The target is an ankyrin repeat domain-containing protein from Janthinobacterium.

Target sequence: MFALHAAIEQMDIKAARSLLEQGANVNARDPEVGMATALHIAVDIECEDACRRYDSGDADASPVPALTKLLLDFCADPSVPDAGGKTPRDWAVERNHFQAMTLFDSQR

Starting nanobody (VHH), numbered sequentially along the chain: QVQLVESGGALVQPGGSLRLSCAASGFTFPIEVARWYRQAPGKEREWVAGMNLVLGLKSYEDSVKGRFTISRDDARNTVYLQMNSLKPEDTAVYYCNVEAGRSYWGQGTQVTVSS

Predicted structure:
Amino acid sequence: MFALHAAIEQMDIKAARSLLEQGANVNARDPEVGMATALHIAVDIECEDACRRYDSGDADASPVPALTKLLLDFCADPSVPDAGGKTPRDWAVERNHFQAMTLFDSQR
Amino acid sequence: QVQLVESGGALVQPGGSLRLSCAASGFTFPIEVARWYRQAPGKEREWVAGMNLVLGLKSYEDSVKGRFTISRDDARNTVYLQMNSLKPEDTAVYYCNVEAGRSYWGQGTQVTVSS
């Protein structure tokens, strides 16, 4: 797994920002995760984090798009598909990540 | 009318340099993101470089990192791609893409790197 993808999966915003500032390819497609970009992984882990908070008693938990916004600030292209032809927006729709969908739609 | 016009494409020898320009006119929304894409014959269009014009952040595809630089004119209506150490693999039609309320594309400029 690429270093940027791993930092996103760990929700390590400081490491992810540092890698991007050092020139990590923001749109890299990682073969170990089905050609997913870091933006795909951000959508997924933000949803998983919301699920963990919900399971821990936060009845109002919803995905927070902090990693998604970081990647978009570094010009991540939300139209890059994974191996199945699905974009980060498609993943957000499937998981009801409404704040990520709003961010992607404001880029259109 | 909204227009994006790329220019600067040429035939050059390996190791040479070119600067591509993307001139924007007729926009009613500020341009917030600029990107360069390229498409070689028989291949899918691929992303090359991007710039967040609001924050000044830049990103590059791995094969061009260190050789290509995206930038803009202080007048704010033109985006550039400086291409150094050109290789035959860089041969493609280069497209400018901008986001200004919605996405807009230029018609492309041909870059050919050949002996």

All structures and outcomes described here were predicted computationally and have not been verified by experiment.

The first trial made the substitution Glu99→Thr in the nanobody's CDR3, where the glutamate lay against target Gln107. Predicted binding improved, and Thr99 was kept. Threonine touched the same glutamine, so the gain may have come from making that contact with a shorter, uncharged side chain.

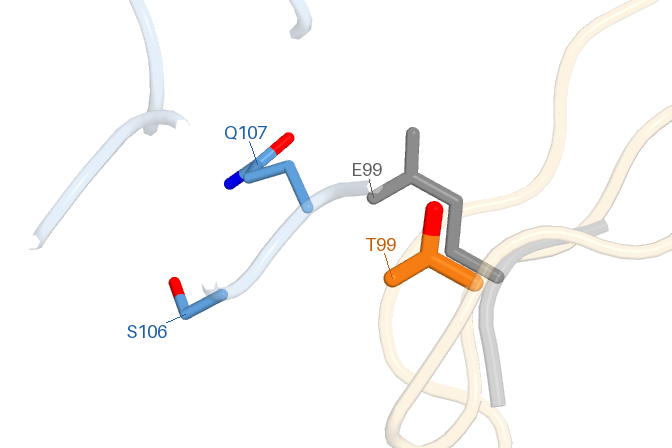
Glu99→Thr beside target Ser106 and Gln107, with the old side chain in gray, the new one in orange and target residues in blue. These views use one predicted model apiece and draw its polar contacts as dashes; the text goes by what most predictions agree on, which may be fewer bonds.

Trial 2 introduced Arg35→Phe/Leu57→Asp. In CDR1, Arg35 had hydrogen-bonded to target Gln107 and the backbone of Ala76, while Leu57 in CDR2 rested on target Asp73 and Phe74. Predicted binding was greatly reduced, and the pair was discarded. The variant could not be placed reliably on the target. Phenylalanine cannot supply arginine's hydrogen bonds, and an aspartate could repel target Asp73, so either change may have been responsible.

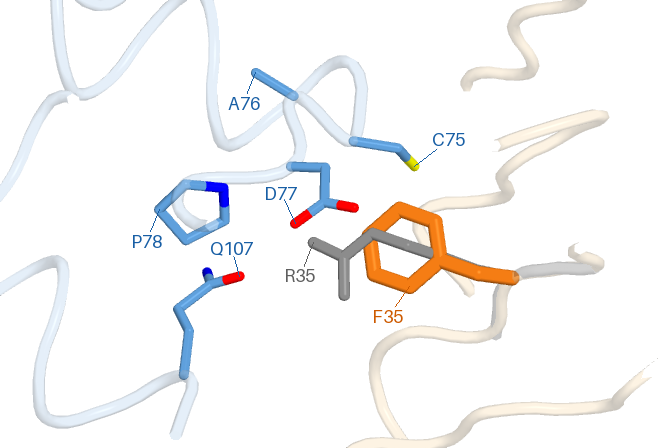
Arg35→Phe laid onto the earlier design's pose, with target Cys75 to Pro78 and Gln107.

Trial 3 altered CDR2 with Asn52→Phe/Lys58→Tyr. Asn52 had formed a hydrogen bond to the backbone of target Asp73, whereas Lys58 had no consistent partner. The result was a large reduction in predicted binding, and neither change was retained. No dependable structure of the complex emerged. Losing the asparagine's hydrogen bond is a plausible cause, although the two substitutions were not separated.

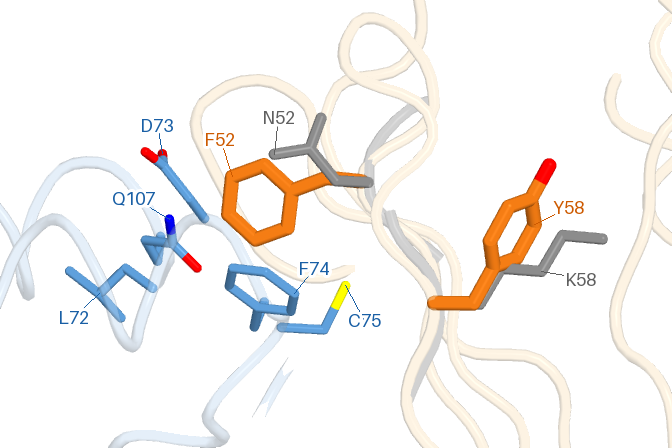
Asn52→Phe/Lys58→Tyr overlaid on the earlier pose, near target Leu72 to Cys75 and Gln107.

In trial 4, Ser59→Glu/Ser103→Thr replaced two serines. Ser59 in CDR2 had touched target Val26 and hydrogen-bonded to the Phe74 backbone; Ser103 in CDR3 lay against target Arg108, their backbones joined by a hydrogen bond. Predicted binding fell sharply, so both serines stayed. The variant's position was uncertain, but a long, charged glutamate may fit poorly between the target's valine and phenylalanine.

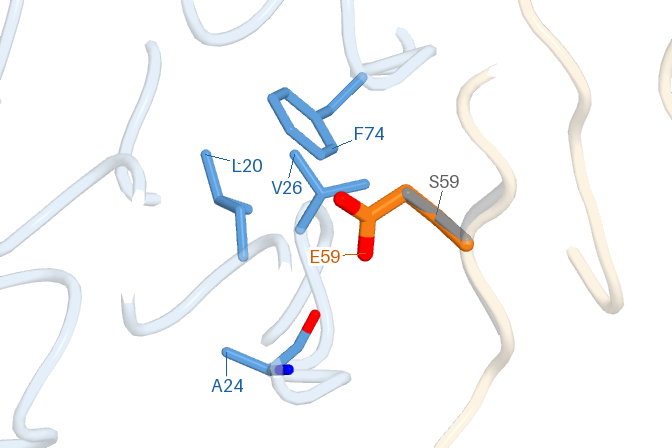
Ser59→Glu on the earlier pose, among target Leu20, Ala24, Val26 and Phe74.

Trial 5 combined Ala34→Val/Arg102→Trp. Ala34 in CDR1 had made no lasting contact, and Arg102 in CDR3 only grazed target Arg108. This pair improved predicted binding and joined Thr99 in the best design so far. Trp102 settled against target Arg108, and although Val34 still had no partner, neighboring Val33 now met target Cys75. An aromatic ring probably suits the target's arginine better than a second positive charge does, though Val34 may also have helped by adjusting CDR1.

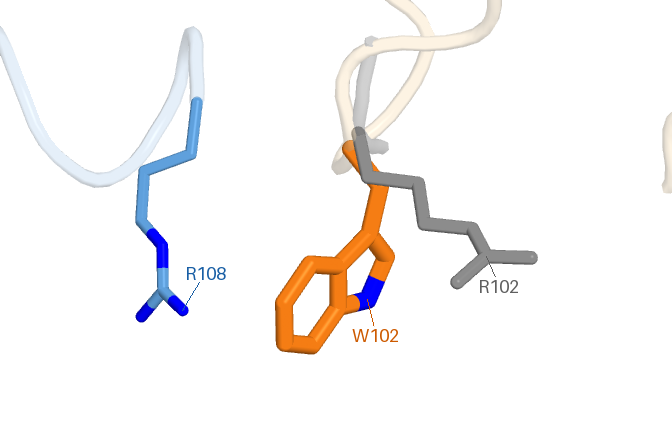
Arg102→Trp with target Arg108.

Trial 6 tested Val54→Asp/Thr99→His. Val54 in CDR2 had no regular contact with the target, while Thr99 leaned on target Gln107. Predicted binding was reduced, and the design was set aside. Asp54 found no partner; His99 kept the Gln107 contact and added a hydrogen bond to the backbone of target Ser106. Elsewhere, binder Asp62 gained a hydrogen bond to target Asn25, but binder Arg35 lost one to the target's Cys75 backbone. That loss may have outweighed the additions.

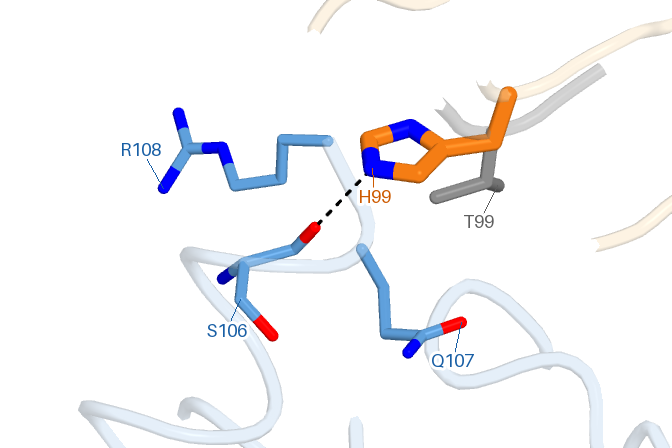
Thr99→His alongside target Ser106, Gln107 and Arg108.

Trial 7, Asn52→His/Ser59→Ile, changed two CDR2 residues that had hydrogen-bonded to the target backbone, at Asp73 and Phe74 respectively. It reduced predicted binding substantially and was not carried forward. His52 touched target Asp73 and Ile59 touched target Val26 and Cys75, but both hydrogen bonds were gone. Binder Leu57, Asp62 and Lys65 also lost their respective contacts with target Asp73, Asn25 and Gly23. The bulkier side chains may have pushed this face of the nanobody away.

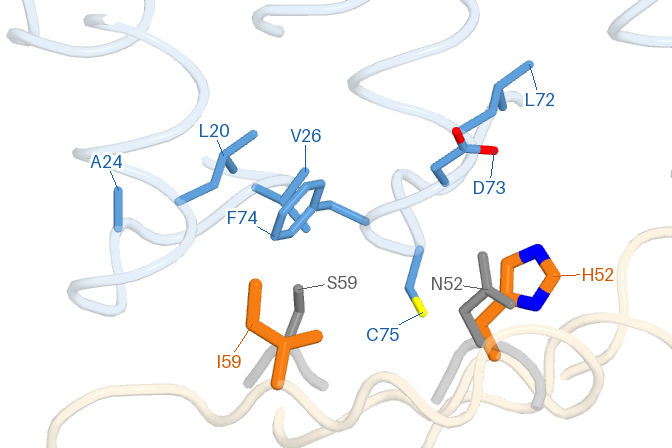
Asn52→His/Ser59→Ile with target Leu20, Ala24, Val26 and Leu72 to Cys75.

Trial 8 made the single substitution Gly50→Trp in CDR2, where glycine had just brushed target Cys75. Predicted binding dropped steeply, and glycine remained. The complex could not be modelled with confidence. Glycine has no side chain, so its faint contact may have marked a close approach that left no room for tryptophan.

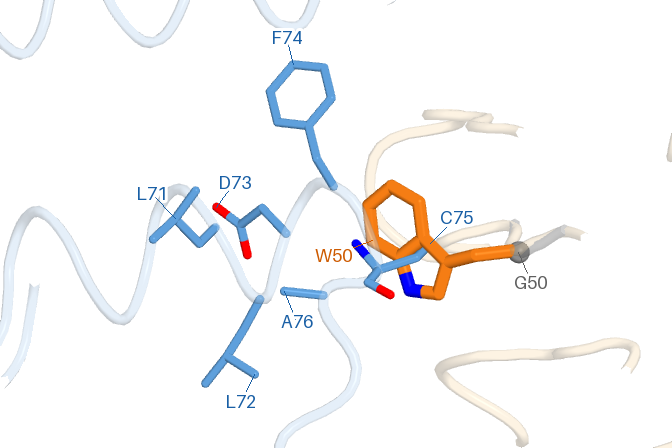
Gly50→Trp superimposed on the earlier pose, beside target Leu71 to Ala76.

Trial 9 brought in Glu32→Asp/Ser103→Gly. Glu32 in CDR1 had no stable partner, while Ser103 touched target Arg108 and hydrogen-bonded to its backbone. Predicted binding was improved, and both substitutions were adopted. Neither new residue contacted the target consistently, but binder Ala100 now rested on target Pro78. Glycine's flexibility may have let CDR3 settle differently, repaying the lost contact, though a contribution from Asp32 cannot be excluded.

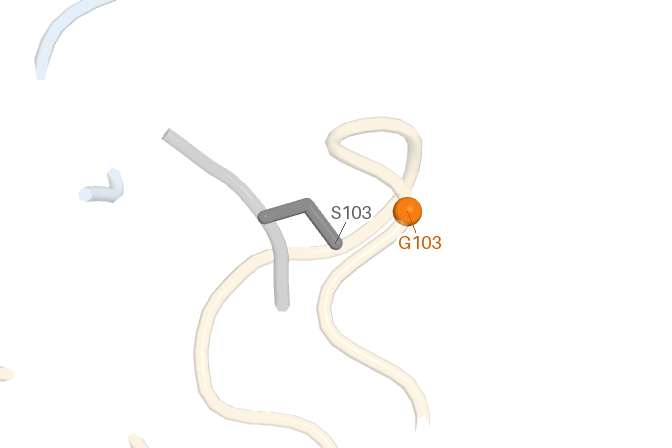
Ser103→Gly with the old binder laid onto the new pose and no target residue near enough to draw.

Trial 10 paired Ser59→Tyr/Thr99→Ser. Ser59 had held its hydrogen bond to the backbone of target Phe74, and Thr99 by now lay against target Arg108. A large loss of predicted binding followed, leaving the best design so far unchanged. No trustworthy arrangement of the two proteins was found. Crowding by tyrosine seemed a likelier cause than the loss of threonine's methyl group, but this pair could not distinguish them.

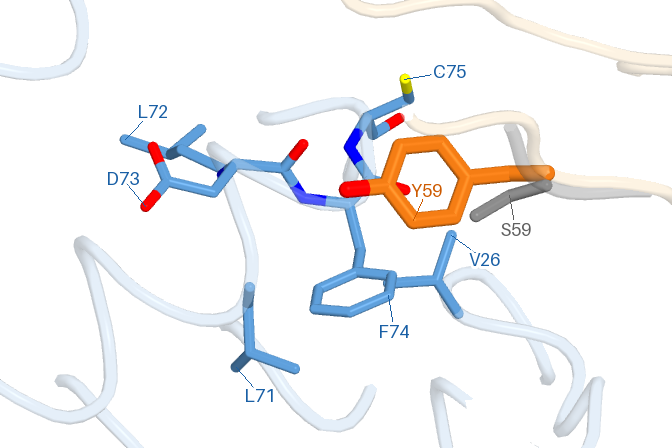
Ser59→Tyr placed on the earlier pose, with target Val26 and Leu71 to Cys75.

Trial 11 applied Ser59→Tyr alone, again replacing the serine bonded to the target's Phe74 backbone. Predicted binding was strongly reduced, and the substitution was dropped. The nanobody took up a different pose, with Tyr59 hydrogen-bonding to target Asp44 and touching Ile45 and Glu48. Tyrosine was therefore enough to do the damage, probably because its ring did not fit the original site.

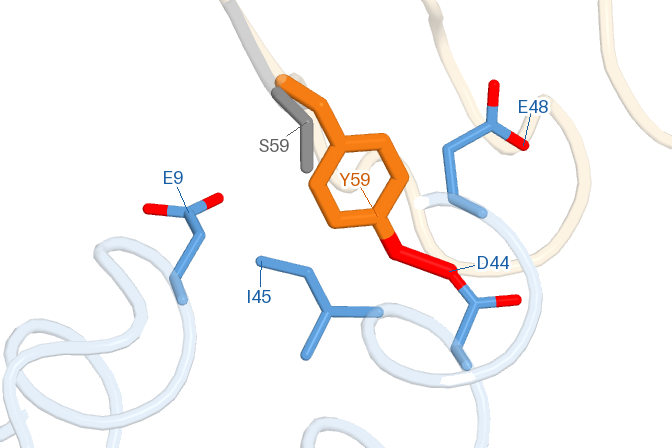
Ser59→Tyr with the old binder laid onto the new pose, near target Glu9, Asp44, Ile45 and Glu48.

Trial 12 made Pro30→Glu/Val54→Asp, at CDR1 and CDR2 positions that had no persistent contact with the target. Predicted binding improved, making this the best design so far. Neither acidic residue engaged the target, although the backbone of binder Gly101 gained a hydrogen bond to target Ser79. The contacts do not explain how the substitutions produced this gain. Since Asp54 was tolerated here, His99 became the likelier cause of the reduction in trial 6.

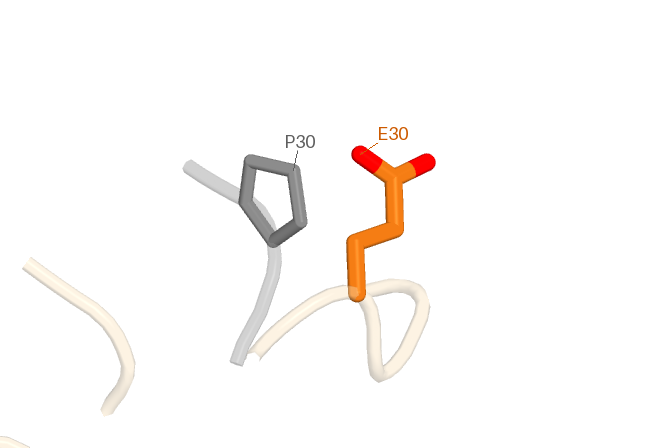
Pro30→Glu, with no target residue close enough to be shown.

In trial 13, the substitutions were Leu57→Ile/Ser59→His. Leu57 had covered target Asp73 and Phe74, while Ser59 touched target Val26 and bonded to the Phe74 backbone. Predicted binding was much reduced, and both were rejected. Ile57 retained only the Phe74 contact. His59 reached target Leu20, Gly23, Val26 and Cys75 and hydrogen-bonded to the backbone of Ala24 instead. Its wider reach apparently did not make up for the interactions that the pair gave up.

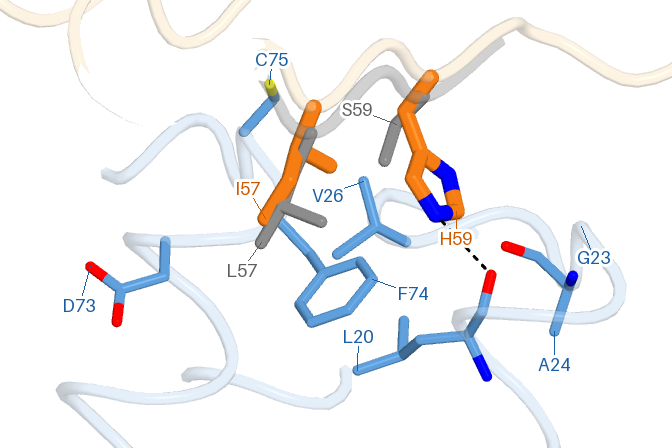
Leu57→Ile/Ser59→His amid target Leu20, Gly23, Ala24, Val26 and Asp73 to Cys75.

Trial 14 introduced Arg35→Trp/Gly101→Ser. Arg35 had lain against target Asp77 and hydrogen-bonded to Gln107 and the backbones of Cys75 and Ala76; the backbone of binder Gly101 bonded to target Ser79. The pair cut predicted binding severely and was not kept. Trp35 touched target Asp77 and Pro78 but preserved only the hydrogen bond to Cys75. Ser101 lost the Ser79 bond and merely skimmed target Arg108, while binder Trp102 parted from target Phe104 and Arg108. Both the thinner hydrogen-bond network and a disturbed CDR3 could have contributed.

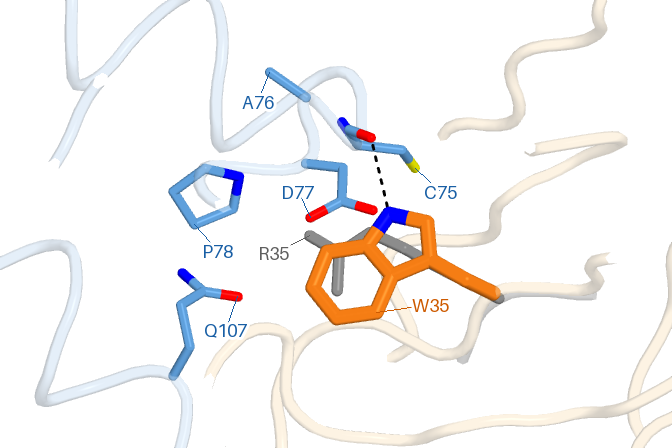
Arg35→Trp facing target Cys75 to Pro78 and Gln107.

Trial 15 tested Ser59→Phe/Ala100→Gln, replacing the serine next to target Val26 and Phe74 and the alanine resting on target Pro78. Predicted binding fell far below that of the best design so far, which was retained. The new contacts could not be established. Phenylalanine is bulky and has no hydroxyl to bond with the target backbone, which may explain the result, though Gln100 could have added to it.

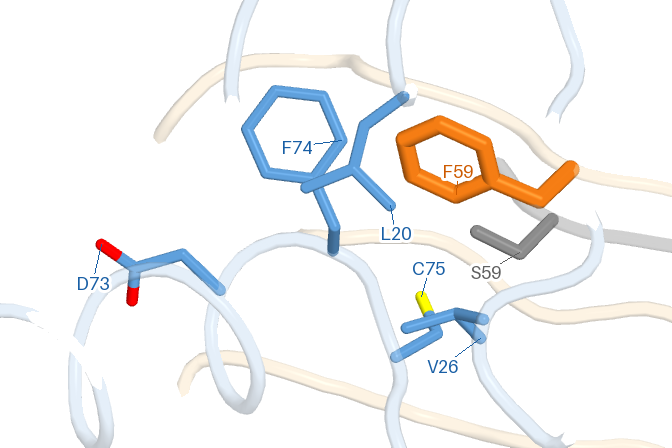
Ser59→Phe with target Leu20, Val26 and Asp73 to Cys75.

Trial 16 made Gly50→Asn, at the glycine in glancing contact with target Cys75. This greatly reduced predicted binding, so Gly50 stayed. No reliable bound structure was obtained. Asparagine is much smaller and more polar than tryptophan, and their shared outcome suggests that the problem was lack of space.

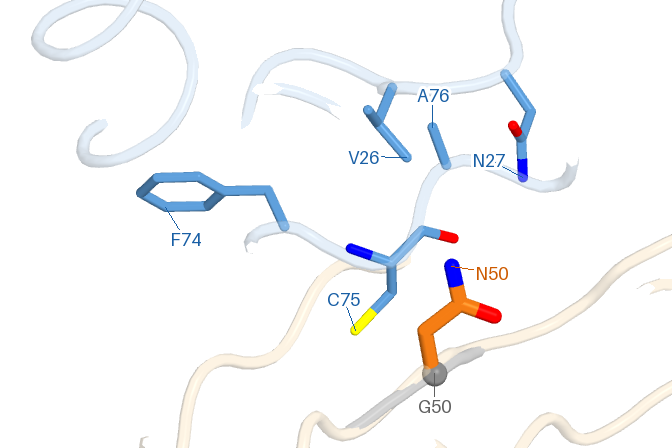
Gly50→Asn overlaid on the earlier pose, near target Val26, Asn27 and Phe74 to Ala76.

Trial 17 combined Val33→Gly/Leu55→Ile. Val33 in CDR1 had sat against target Cys75, and Leu55 in CDR2 against target Asp73. Predicted binding declined sharply, and neither substitution was taken up. The nanobody's placement was left uncertain. Glycine would remove a hydrophobic contact and might loosen CDR1, while isoleucine's branching near the backbone might alter the fit of CDR2.

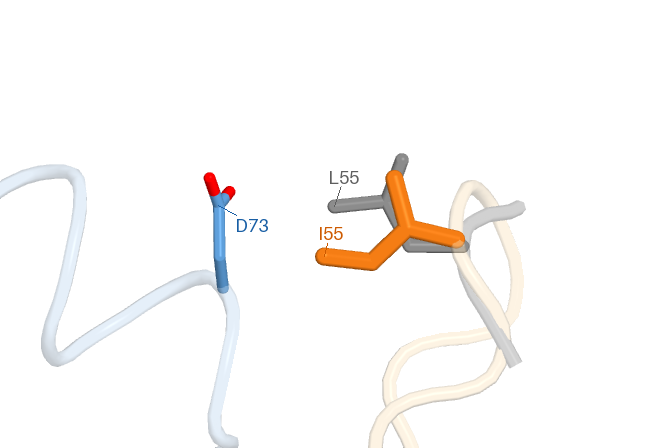
Leu55→Ile on the earlier pose, next to target Asp73.

The best design overall came from trial 12 and carried Pro30→Glu/Glu32→Asp/Ala34→Val/Val54→Asp/Glu99→Thr/Arg102→Trp/Ser103→Gly. Its predicted binding was greatly improved over that of the starting nanobody, and its interface was modelled with confidence.

Final sequence: QVQLVESGGALVQPGGSLRLSCAASGFTFEIDVVRWYRQAPGKEREWVAGMNLDLGLKSYEDSVKGRFTISRDDARNTVYLQMNSLKPEDTAVYYCNVTAGWGYWGQGTQVTVSS

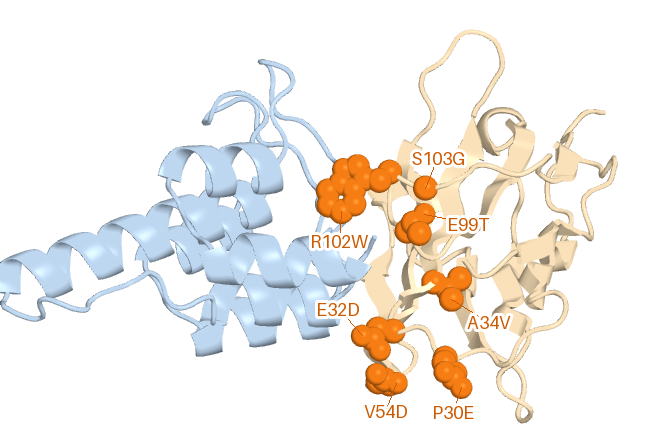
The whole final complex, with the target in pale blue, the binder in pale orange and side chains that differ from the start as orange spheres.

The predictions favor a binder that hydrogen-bonds to the target's backbone from Asp73 to Ala76. Binder Arg35 does this with a long side chain rich in hydrogen-bond donors, and Asn52 and Ser59 with small polar ones, while Gly50 appears to leave room for a close approach. Hydrophobic Val33, Leu55 and Leu57 on the binder cover target Asp73 to Cys75. The framework also contributes, though its positions were never varied: Tyr37 bonds to target Asp77, and Trp47, Asp62 and Lys65 meet the target loop from Gly23 to Asn27.

In CDR3, the predictions favor compact residues around one large aromatic. Thr99 meets target Arg108, Ala100 rests on target Pro78, and Gly101 bonds to target Ser79. Trp102, followed by a flexible Gly103, lies against target Pro78, Ser79, Arg89, Phe104 and Arg108. Of the retained substitutions, only Thr99 was tested alone.

The clearest things to avoid, according to these predictions, are a side chain at binder position 50 and a large one at position 59. Aromatic replacements for Arg35 or Asn52 also look unfavorable, though they were tried only in pairs. For predicted binding to this target, preserving the existing hydrogen bonds to the backbone of Asp73 to Ala76 appears to matter more than adding contacts nearby.